The target was UPF0250 protein H7Y16_07000 from Betaproteobacteria.

Target sequence: MRCIRNSSKRSCVQERNGKPPEKEEPLATASLIDFPTAFPIKVMGRREGGFTKAVIEIVLRHAPDFAPGTIETRPSREGKYISLTATVNATSREQLDALYQELCDHPTVVMVL

Starting binder: QDALRKARAQFKFKLKYLYIRNDPEAAREFSEFGFVDLFEELKKVPGTSESEIREIYKELKEEFLKKLKKLLQ

A model of the two together, with the target as the first chain:
């Protein structure tokens, strides 16, 4: 894991160096989202233990009205990964920002969209 | 209606938080069926045309693939 060296390789593997500016921008796209709204979140991770439980716990911390029984699961074509779709009742931009950040930070999560 | 603008705003929000762990097999599998799900959700939005949806989908796919190629190097 030598991305921090930035010796002309994966210094951007985690895409950290340019990320903050996007969040500081008062984008019109953010103001176009009318809350509350149903907001589907797709999270992909390895099928190994704990992934689904972790996602559900994270979602419930940020959206306590989420019903875990409504989560959709779909195995990957090779069966190594699963895709979860959690549709939350998003009430604010700040809620979504925090939820996405925690999902992206969790070690079992491979991709969030 | 502004349904298309709302859908695009949601995609732009997601794009800012698009995160891919260094796991190329997972990224490939997600690209295969994740984008199909997004296209189908956009088609359900009333008042949106398929050509407009296709443009947004193409934009997201290009940015995703660009990030994926960097990750795979």

All structures and changes in binding described here were computed by a model that scores predicted interfaces; none was measured.

## Round 1

The binder received Y19W/R21Y/E25Q/E41F. Y19 had rested on target C104, and R21 had hydrogen-bonded to the target backbone at H106, V109 and V110. E25 had paired with target K80, while E41 only grazed target P40.

The swaps were predicted to be harmless, and the starting design remained the incumbent. In a shifted pose, W19 spread over target V109 to V112, Q25 hydrogen-bonded to target E78 and K80, and F41 found no partner. Of the hydrogen bonds at position 21, only the main-chain link to target V110 survived, so gains and losses may have cancelled.

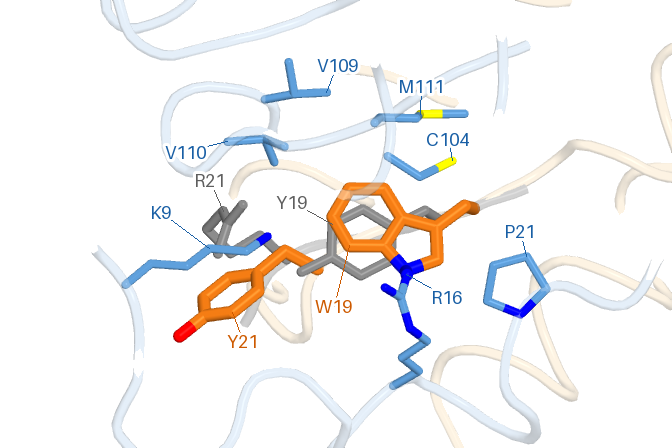
Y19W/R21Y near target C104, V109, V110 and M111, with old side chains gray, new ones orange and target residues blue. Only one of the repeated predictions is pictured each time, with dashes for its possible hydrogen bonds; the description keeps to bonds found in a majority of the models.

## Round 2

Next came L18I/E25A/A26Q/Q73W. Binder L18 had brushed target M111 to L113, E25 had formed its salt bridge with target K80, and A26 had lain against target Y81. Q73 had no lasting contact.

The score was essentially unchanged, and the incumbent stayed. I18 packed on target L113 and Q26 hydrogen-bonded to target Y81, whereas A25 and W73 engaged nothing. The K80 salt bridge appeared dispensable here, perhaps because removing E25 also relieved repulsion from target E78.

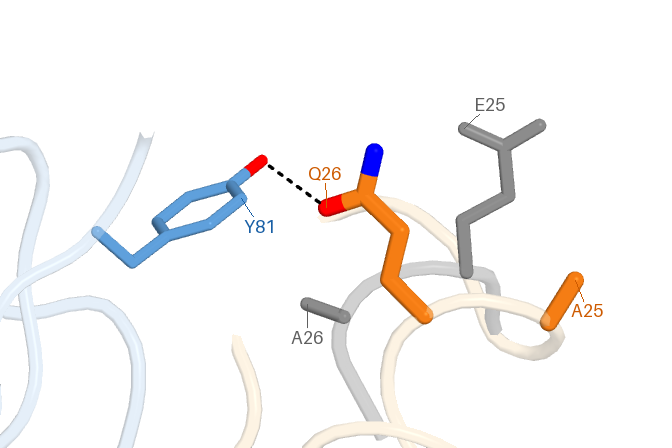
A26Q/E25A beside target Y81, with the old binder overlaid on the new pose.

## Round 3

K14F/G34D altered both of the binder's first two helices. K14 had packed on target F39 and L113 and hydrogen-bonded to the backbone of target P40; G34 had only skimmed target K42.

The variant was less likely to bind, by the model, and was discarded. It could not be placed reliably on the target. Phenylalanine cannot donate a side-chain hydrogen bond, which may have mattered, although G34D could also have been responsible.

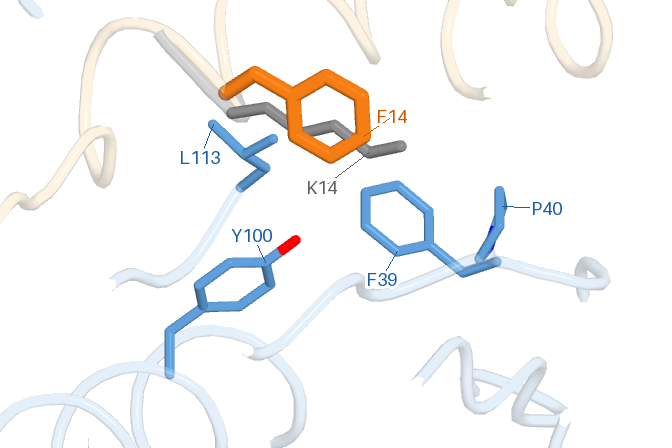
K14F among target F39, P40, Y100 and L113.

## Round 4

K14D/D23S replaced the same lysine, along with the loop aspartate that had formed a salt bridge with target R46 and a hydrogen bond with target Y81.

The predicted effect was negative, so neither swap was kept. No dependable complex emerged. A short, acidic residue seems ill suited to reaching a backbone carbonyl past hydrophobic side chains, and serine lacks the charge to pair with target R46; either loss might have sufficed.

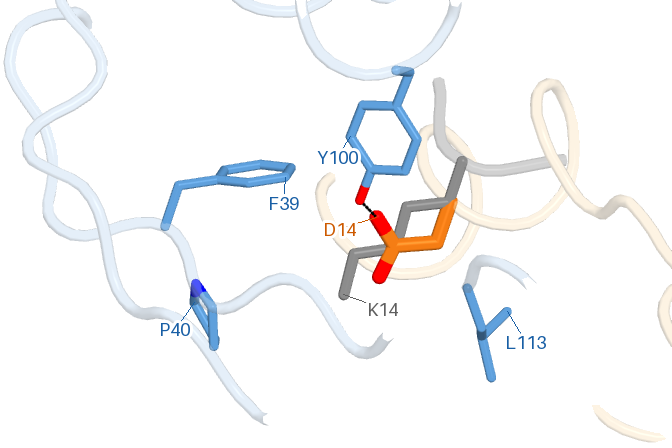
K14D near target F39, P40, Y100 and L113.

## Round 5

Y19F/D23F/A26L/E29Y changed the binder's loop and second helix. Y19 had touched target C104, D23 target R46 and Y81, and A26 target Y81. E29 had hydrogen-bonded to target S76, close to the like charge of target E78.

This design was inferior by the score and was dropped. Its pose was uncertain, leaving no new contacts to interpret. Losing the polar links and crowding target Y81 with larger side chains were both plausible causes.

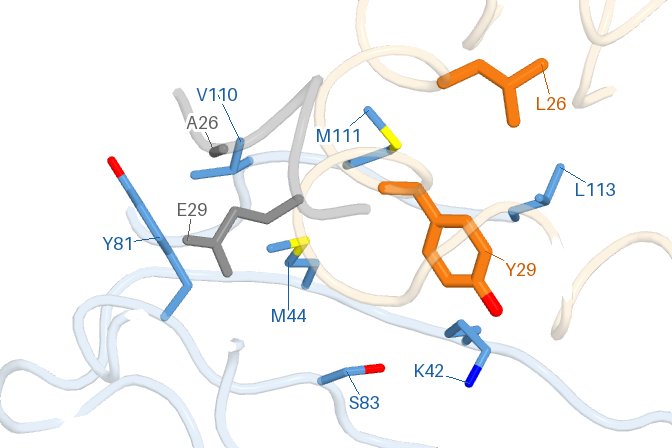
E29Y/A26L near target M44, Y81 and S83, with the variant overlaid on the earlier pose.

## Round 6

K14R was tested alone. The lysine had lain across target F39 and L113 while hydrogen-bonding to the backbone of target P40.

The predicted effect was strongly positive, and the variant became the incumbent. R14 preserved those contacts and also packed on P40. As the pose shifted, binder Y17, L18 and Y19 gained contacts with target L96, L113 and V112, respectively, while binder F13 left target L96 and Y100. Arginine's longer reach and flat guanidinium group probably let it cover this patch better while still donating to the backbone.

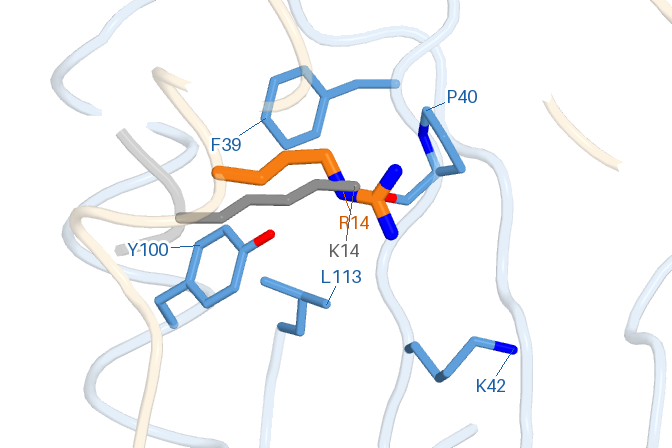
K14R with target F39, P40, K42 and L113.

## Round 7

The swaps were Q10N/R14Q/F35L/L42M. Binder Q10 had packed on target I33 and F39 and hydrogen-bonded to the backbone of target A38. R14 had covered target F39, P40 and L113, and F35 had contacted target M44, S76 and S83. L42 had no regular partner.

The combination was predicted to be harmful and was set aside. N10 retained only target F39, Q14 kept the hydrogen bond to target P40 but not the packing on it, and neither L35 nor M42 engaged the target. Shorter side chains apparently fell short of their partners, though no one swap could be blamed.

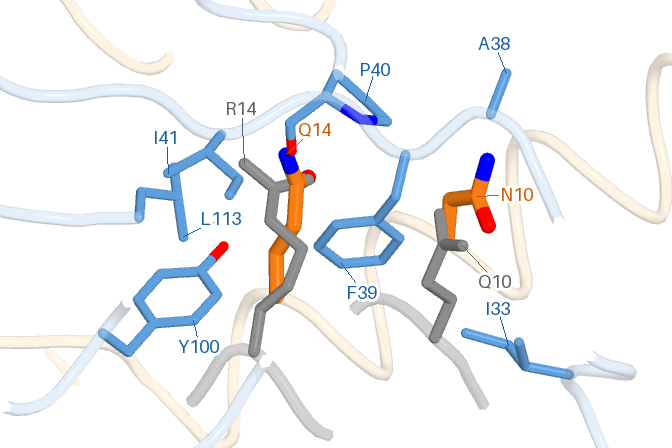
R14Q/Q10N near target I33, A38, F39, P40 and L113.

## Round 8

In R8I/E25R/D37L/E59H, two of the replaced binder residues had formed salt bridges: E25 with target K80 and D37 with target R74. R8 and E59 had made no stable contact.

By the model, the result was far less likely to bind, and the incumbent stood. L37 lay against target K42 and R74 without balancing their charge, and the other new residues found no partners. Binder F11 and F64 also lost target L113. Removing acids opposite a basic surface was a likely cause.

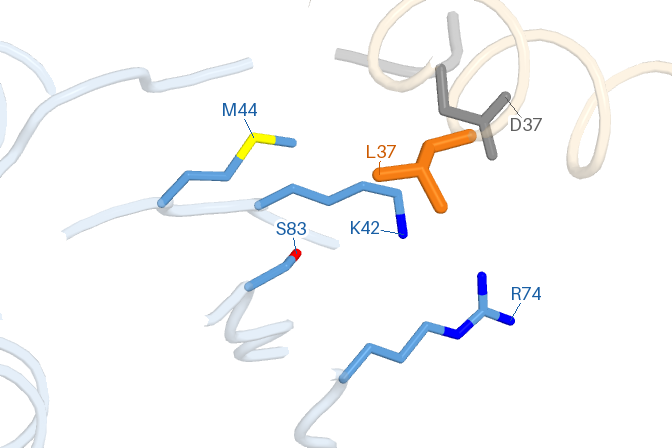
D37L beside target K42, M44, R74 and S83.

## Round 9

I20T/F33I followed. Binder I20 had packed on target M111, while binder F33 had no persistent contact in the incumbent's pose.

The pair was superior by the score and was carried forward. T20 still touched target M111, and the binder's new I33 settled against target R74, S76 and S83. The pose moved, adding hydrogen bonds from binder Y19 and R21 to the backbone of target C104 and from binder D23 to target Y81. The smaller side chains may have allowed closer seating, but their contributions were not separated.

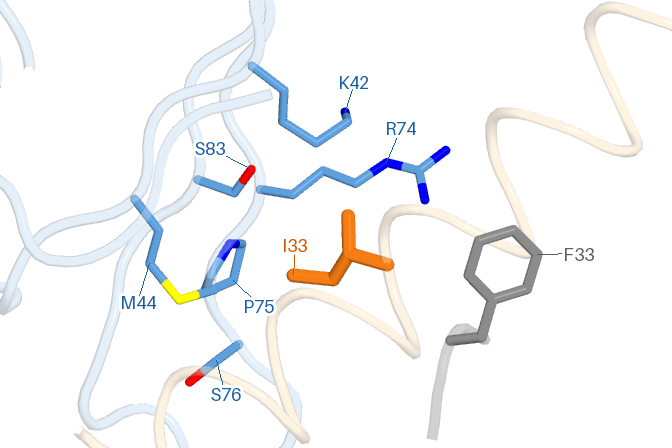
F33I near target R74, S76 and S83, with the old binder overlaid on the new pose.

## Round 10

E40R reversed the charge of a second-helix residue that had no sustained contact with the target.

The predicted effect was neutral, and the swap was not adopted. Binder R40 sat near the like charge of target R74, presumably with enough room and solvent exposure to escape much penalty.

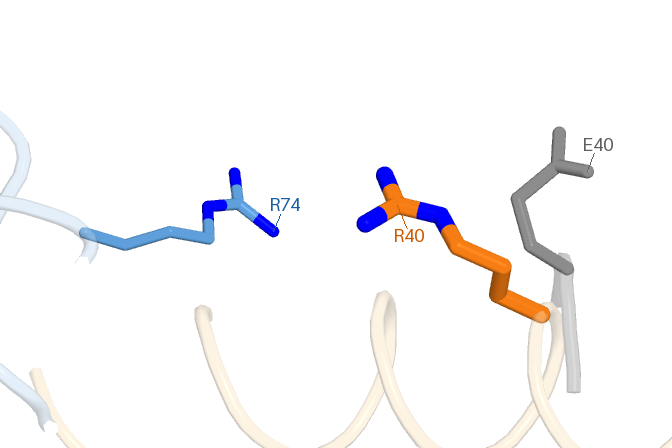
E40R next to target R74.

## Round 11

R14K/N22S/V36S/F39E restored the original lysine alongside three other swaps. Binder R14 had spanned target F39, P40 and L113, V36 had grazed target R74, and N22 and F39 had held no target partner.

The set proved markedly inferior by the score and was rejected. K14 still hydrogen-bonded to target P40 but no longer packed on it, and the other new residues added no contacts. Binder Y17 and L18 lost target L96 and L113. This mirrored round 6 and pointed to the arginine, although the accompanying swaps may have contributed.

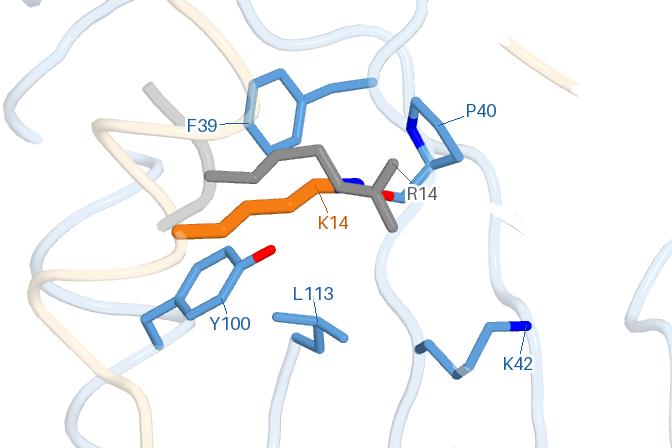
R14K among target F39, P40, K42 and L113.

## Round 12

Q10F replaced the glutamine that had packed on target I33 and F39 and hydrogen-bonded to the backbone of target A38.

The model judged the variant less likely to bind, so Q10 was retained. F10 kept the packing and reached target P40, but the hydrogen bond vanished and binder R14 lost its packing on P40. The ring may have competed with the arginine for that surface.

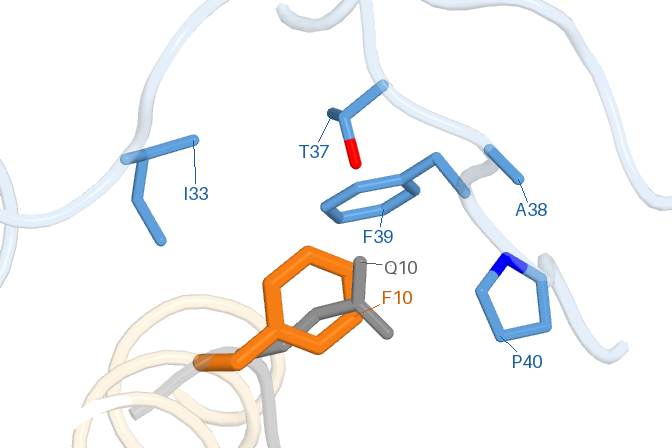
Q10F beside target I33, A38, F39 and P40.

## Round 13

L18M changed a binder loop residue that had rested on target L113.

The swap was predicted to be harmful and was not kept. M18 touched the same residue, while binder R21 exchanged its hydrogen bond to target C104 for packing on target P107. These contacts did not clearly explain the result; the more flexible methionine may have steadied the loop less well.

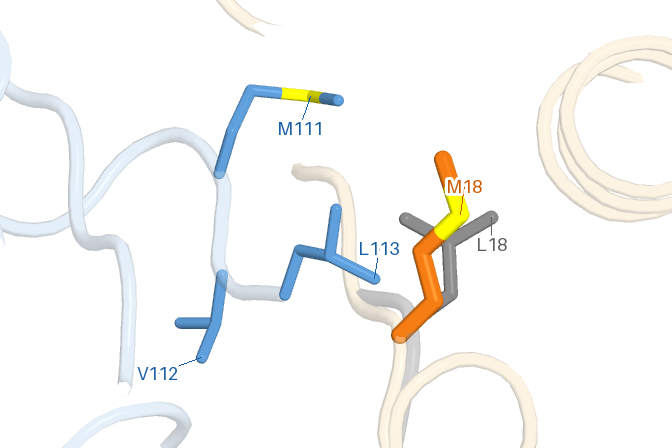
L18M near target M111, V112 and L113, with the old binder overlaid on the new pose.

## Round 14

F30Y added a hydroxyl to the binder ring that had packed among target K42, M44, M111, V112 and L113.

Its predicted effect was negative, leaving the incumbent in place. Y30 held only target M44 and M111, and binder A27 lost target M111. This largely nonpolar site probably had neither room nor a partner for the hydroxyl.

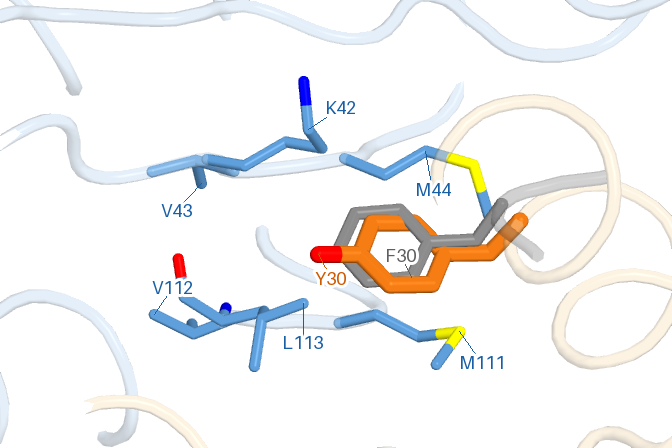
F30Y among target K42, M44, M111, V112 and L113.

## Round 15

R14E reversed the charge of the arginine that had packed on target F39, P40 and L113 and hydrogen-bonded to the P40 backbone.

This single swap was predicted to be very harmful and was discarded. E14 touched only target F39, and binder Q10, R21 and D23 lost hydrogen bonds to target A38, C104 and Y81, respectively. A carboxylate cannot donate to a backbone carbonyl, and losing that anchor seemed to loosen distant contacts too.

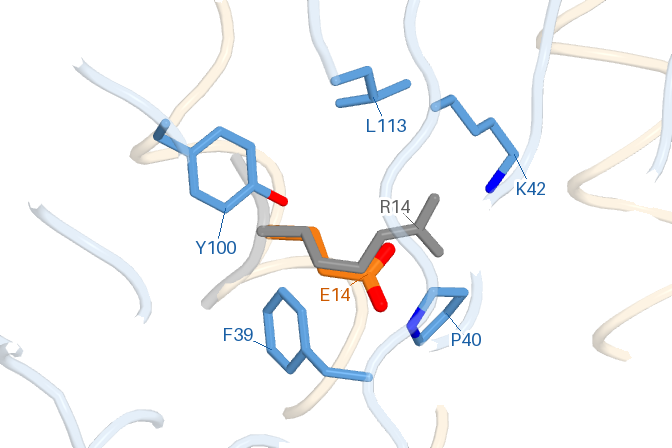
R14E with target F39, P40, K42 and L113.

## Round 16

A9N/L15V/V45A/K70R involved peripheral binder positions. A9 had only brushed target L32 and I33, and L15 target L113; V45 and K70 had no consistent contact.

The variant was more likely to bind, by the model, and became the incumbent with all four swaps. N9 packed on target L32, V15 still grazed target L113, and A45 and R70 stayed unengaged. The added contact may have helped, but effects within the binder could not be excluded.

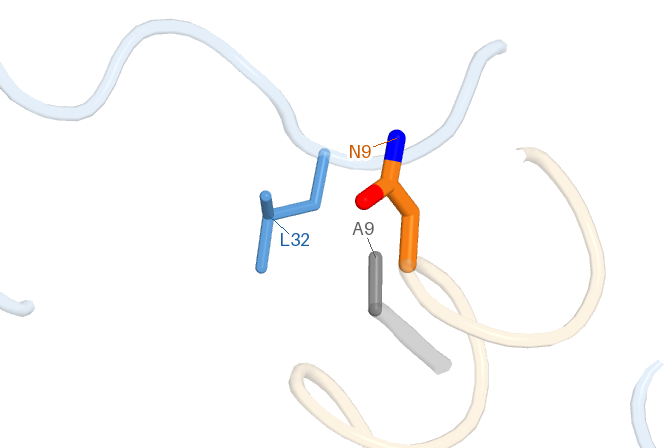
A9N against target L32.

## Round 17

The binder received F13L/Y19A/D23M/E32Q. F13 had packed on target L32, I33, F39 and R93. Y19 had covered target C104 and V110 to V112, hydrogen-bonding to the backbone at C104 and V112. D23 and E32 had formed salt bridges with target R46 and R77, respectively.

The predicted effect was strongly negative, and the swaps were dropped. The model found no trustworthy binding arrangement. Removing aromatic packing and charge pairing together probably weakened too much of the interface, though the individual costs remained unknown.

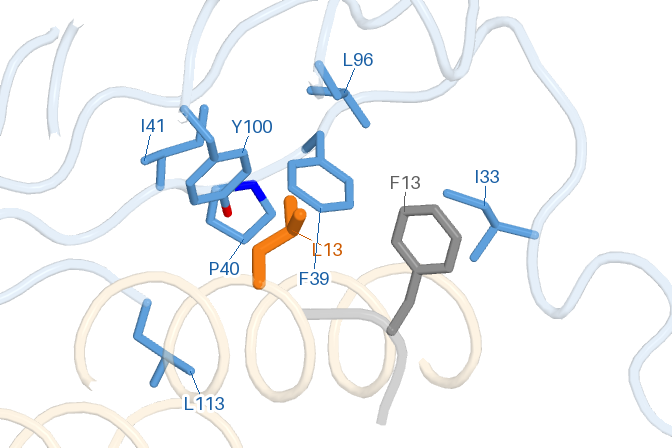
F13L near target I33, F39, L96 and Y100, with the variant overlaid on the earlier pose.

## Round 18

R21S shortened the loop arginine that had hydrogen-bonded to the backbone of target C104, H106 and V109, and had paired with target V110 through its main chain.

The swap was predicted to be harmless but brought no gain, so R21 stayed. S21 lost the longer-reaching bonds, kept the main-chain pairing and added a hydrogen bond to the backbone of target V110. As with tyrosine in round 1, the backbone here seemed to matter more than the side chain.

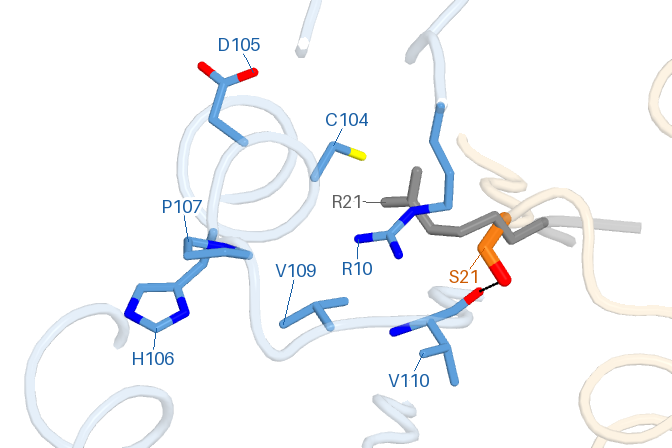
R21S near target C104, H106, V109 and V110.

## Final design and target preferences

The best design came from round 16 and carried A9N/K14R/L15V/I20T/F33I/V45A/K70R. It was far superior to the start by the score, with a confidently predicted interface.

Final binder: QDALRKARNQFKFRVKYLYTRNDPEAAREFSEIGFVDLFEELKKAPGTSESEIREIYKELKEEFLKKLKRLLQ

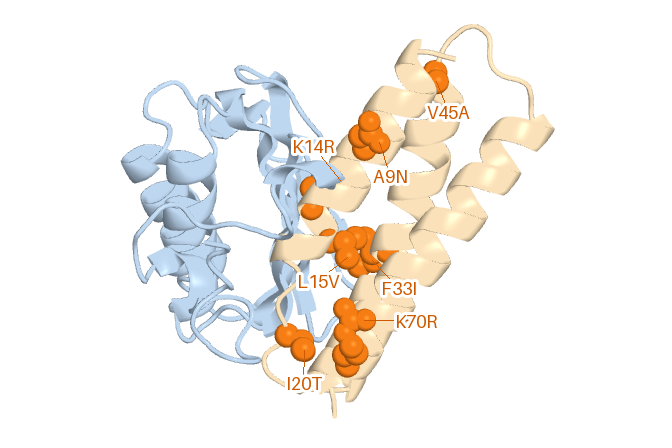
The final complex, with the target pale blue, the binder pale orange and side chains that differ from the start as orange spheres.

The predictions most clearly favored arginine at binder position 14, packing on target F39, P40 and L113 and donating to the P40 backbone. They also favored glutamine at 10 for the target A38 backbone, leucine over methionine at 18 against target L113, and phenylalanine at 30 between target M44 and M111. The binder loop paired with the target backbone at V110 and V112, and position 21 tolerated varied side chains.

Evidence from combined swaps supported keeping aromatics at binder positions 13 and 19, threonine at 20 with isoleucine at 33, and acids at 23, 32 and 37 opposite target R46, R77 and K42/R74. Every variant lacking D23 lost a reliable pose, although that residue was never changed alone. The predictions argued against an acid or another substitute for arginine at 14, a ring at 10, a hydroxyl at 30, and stripping acids from the binder where it faced the target's basic residues.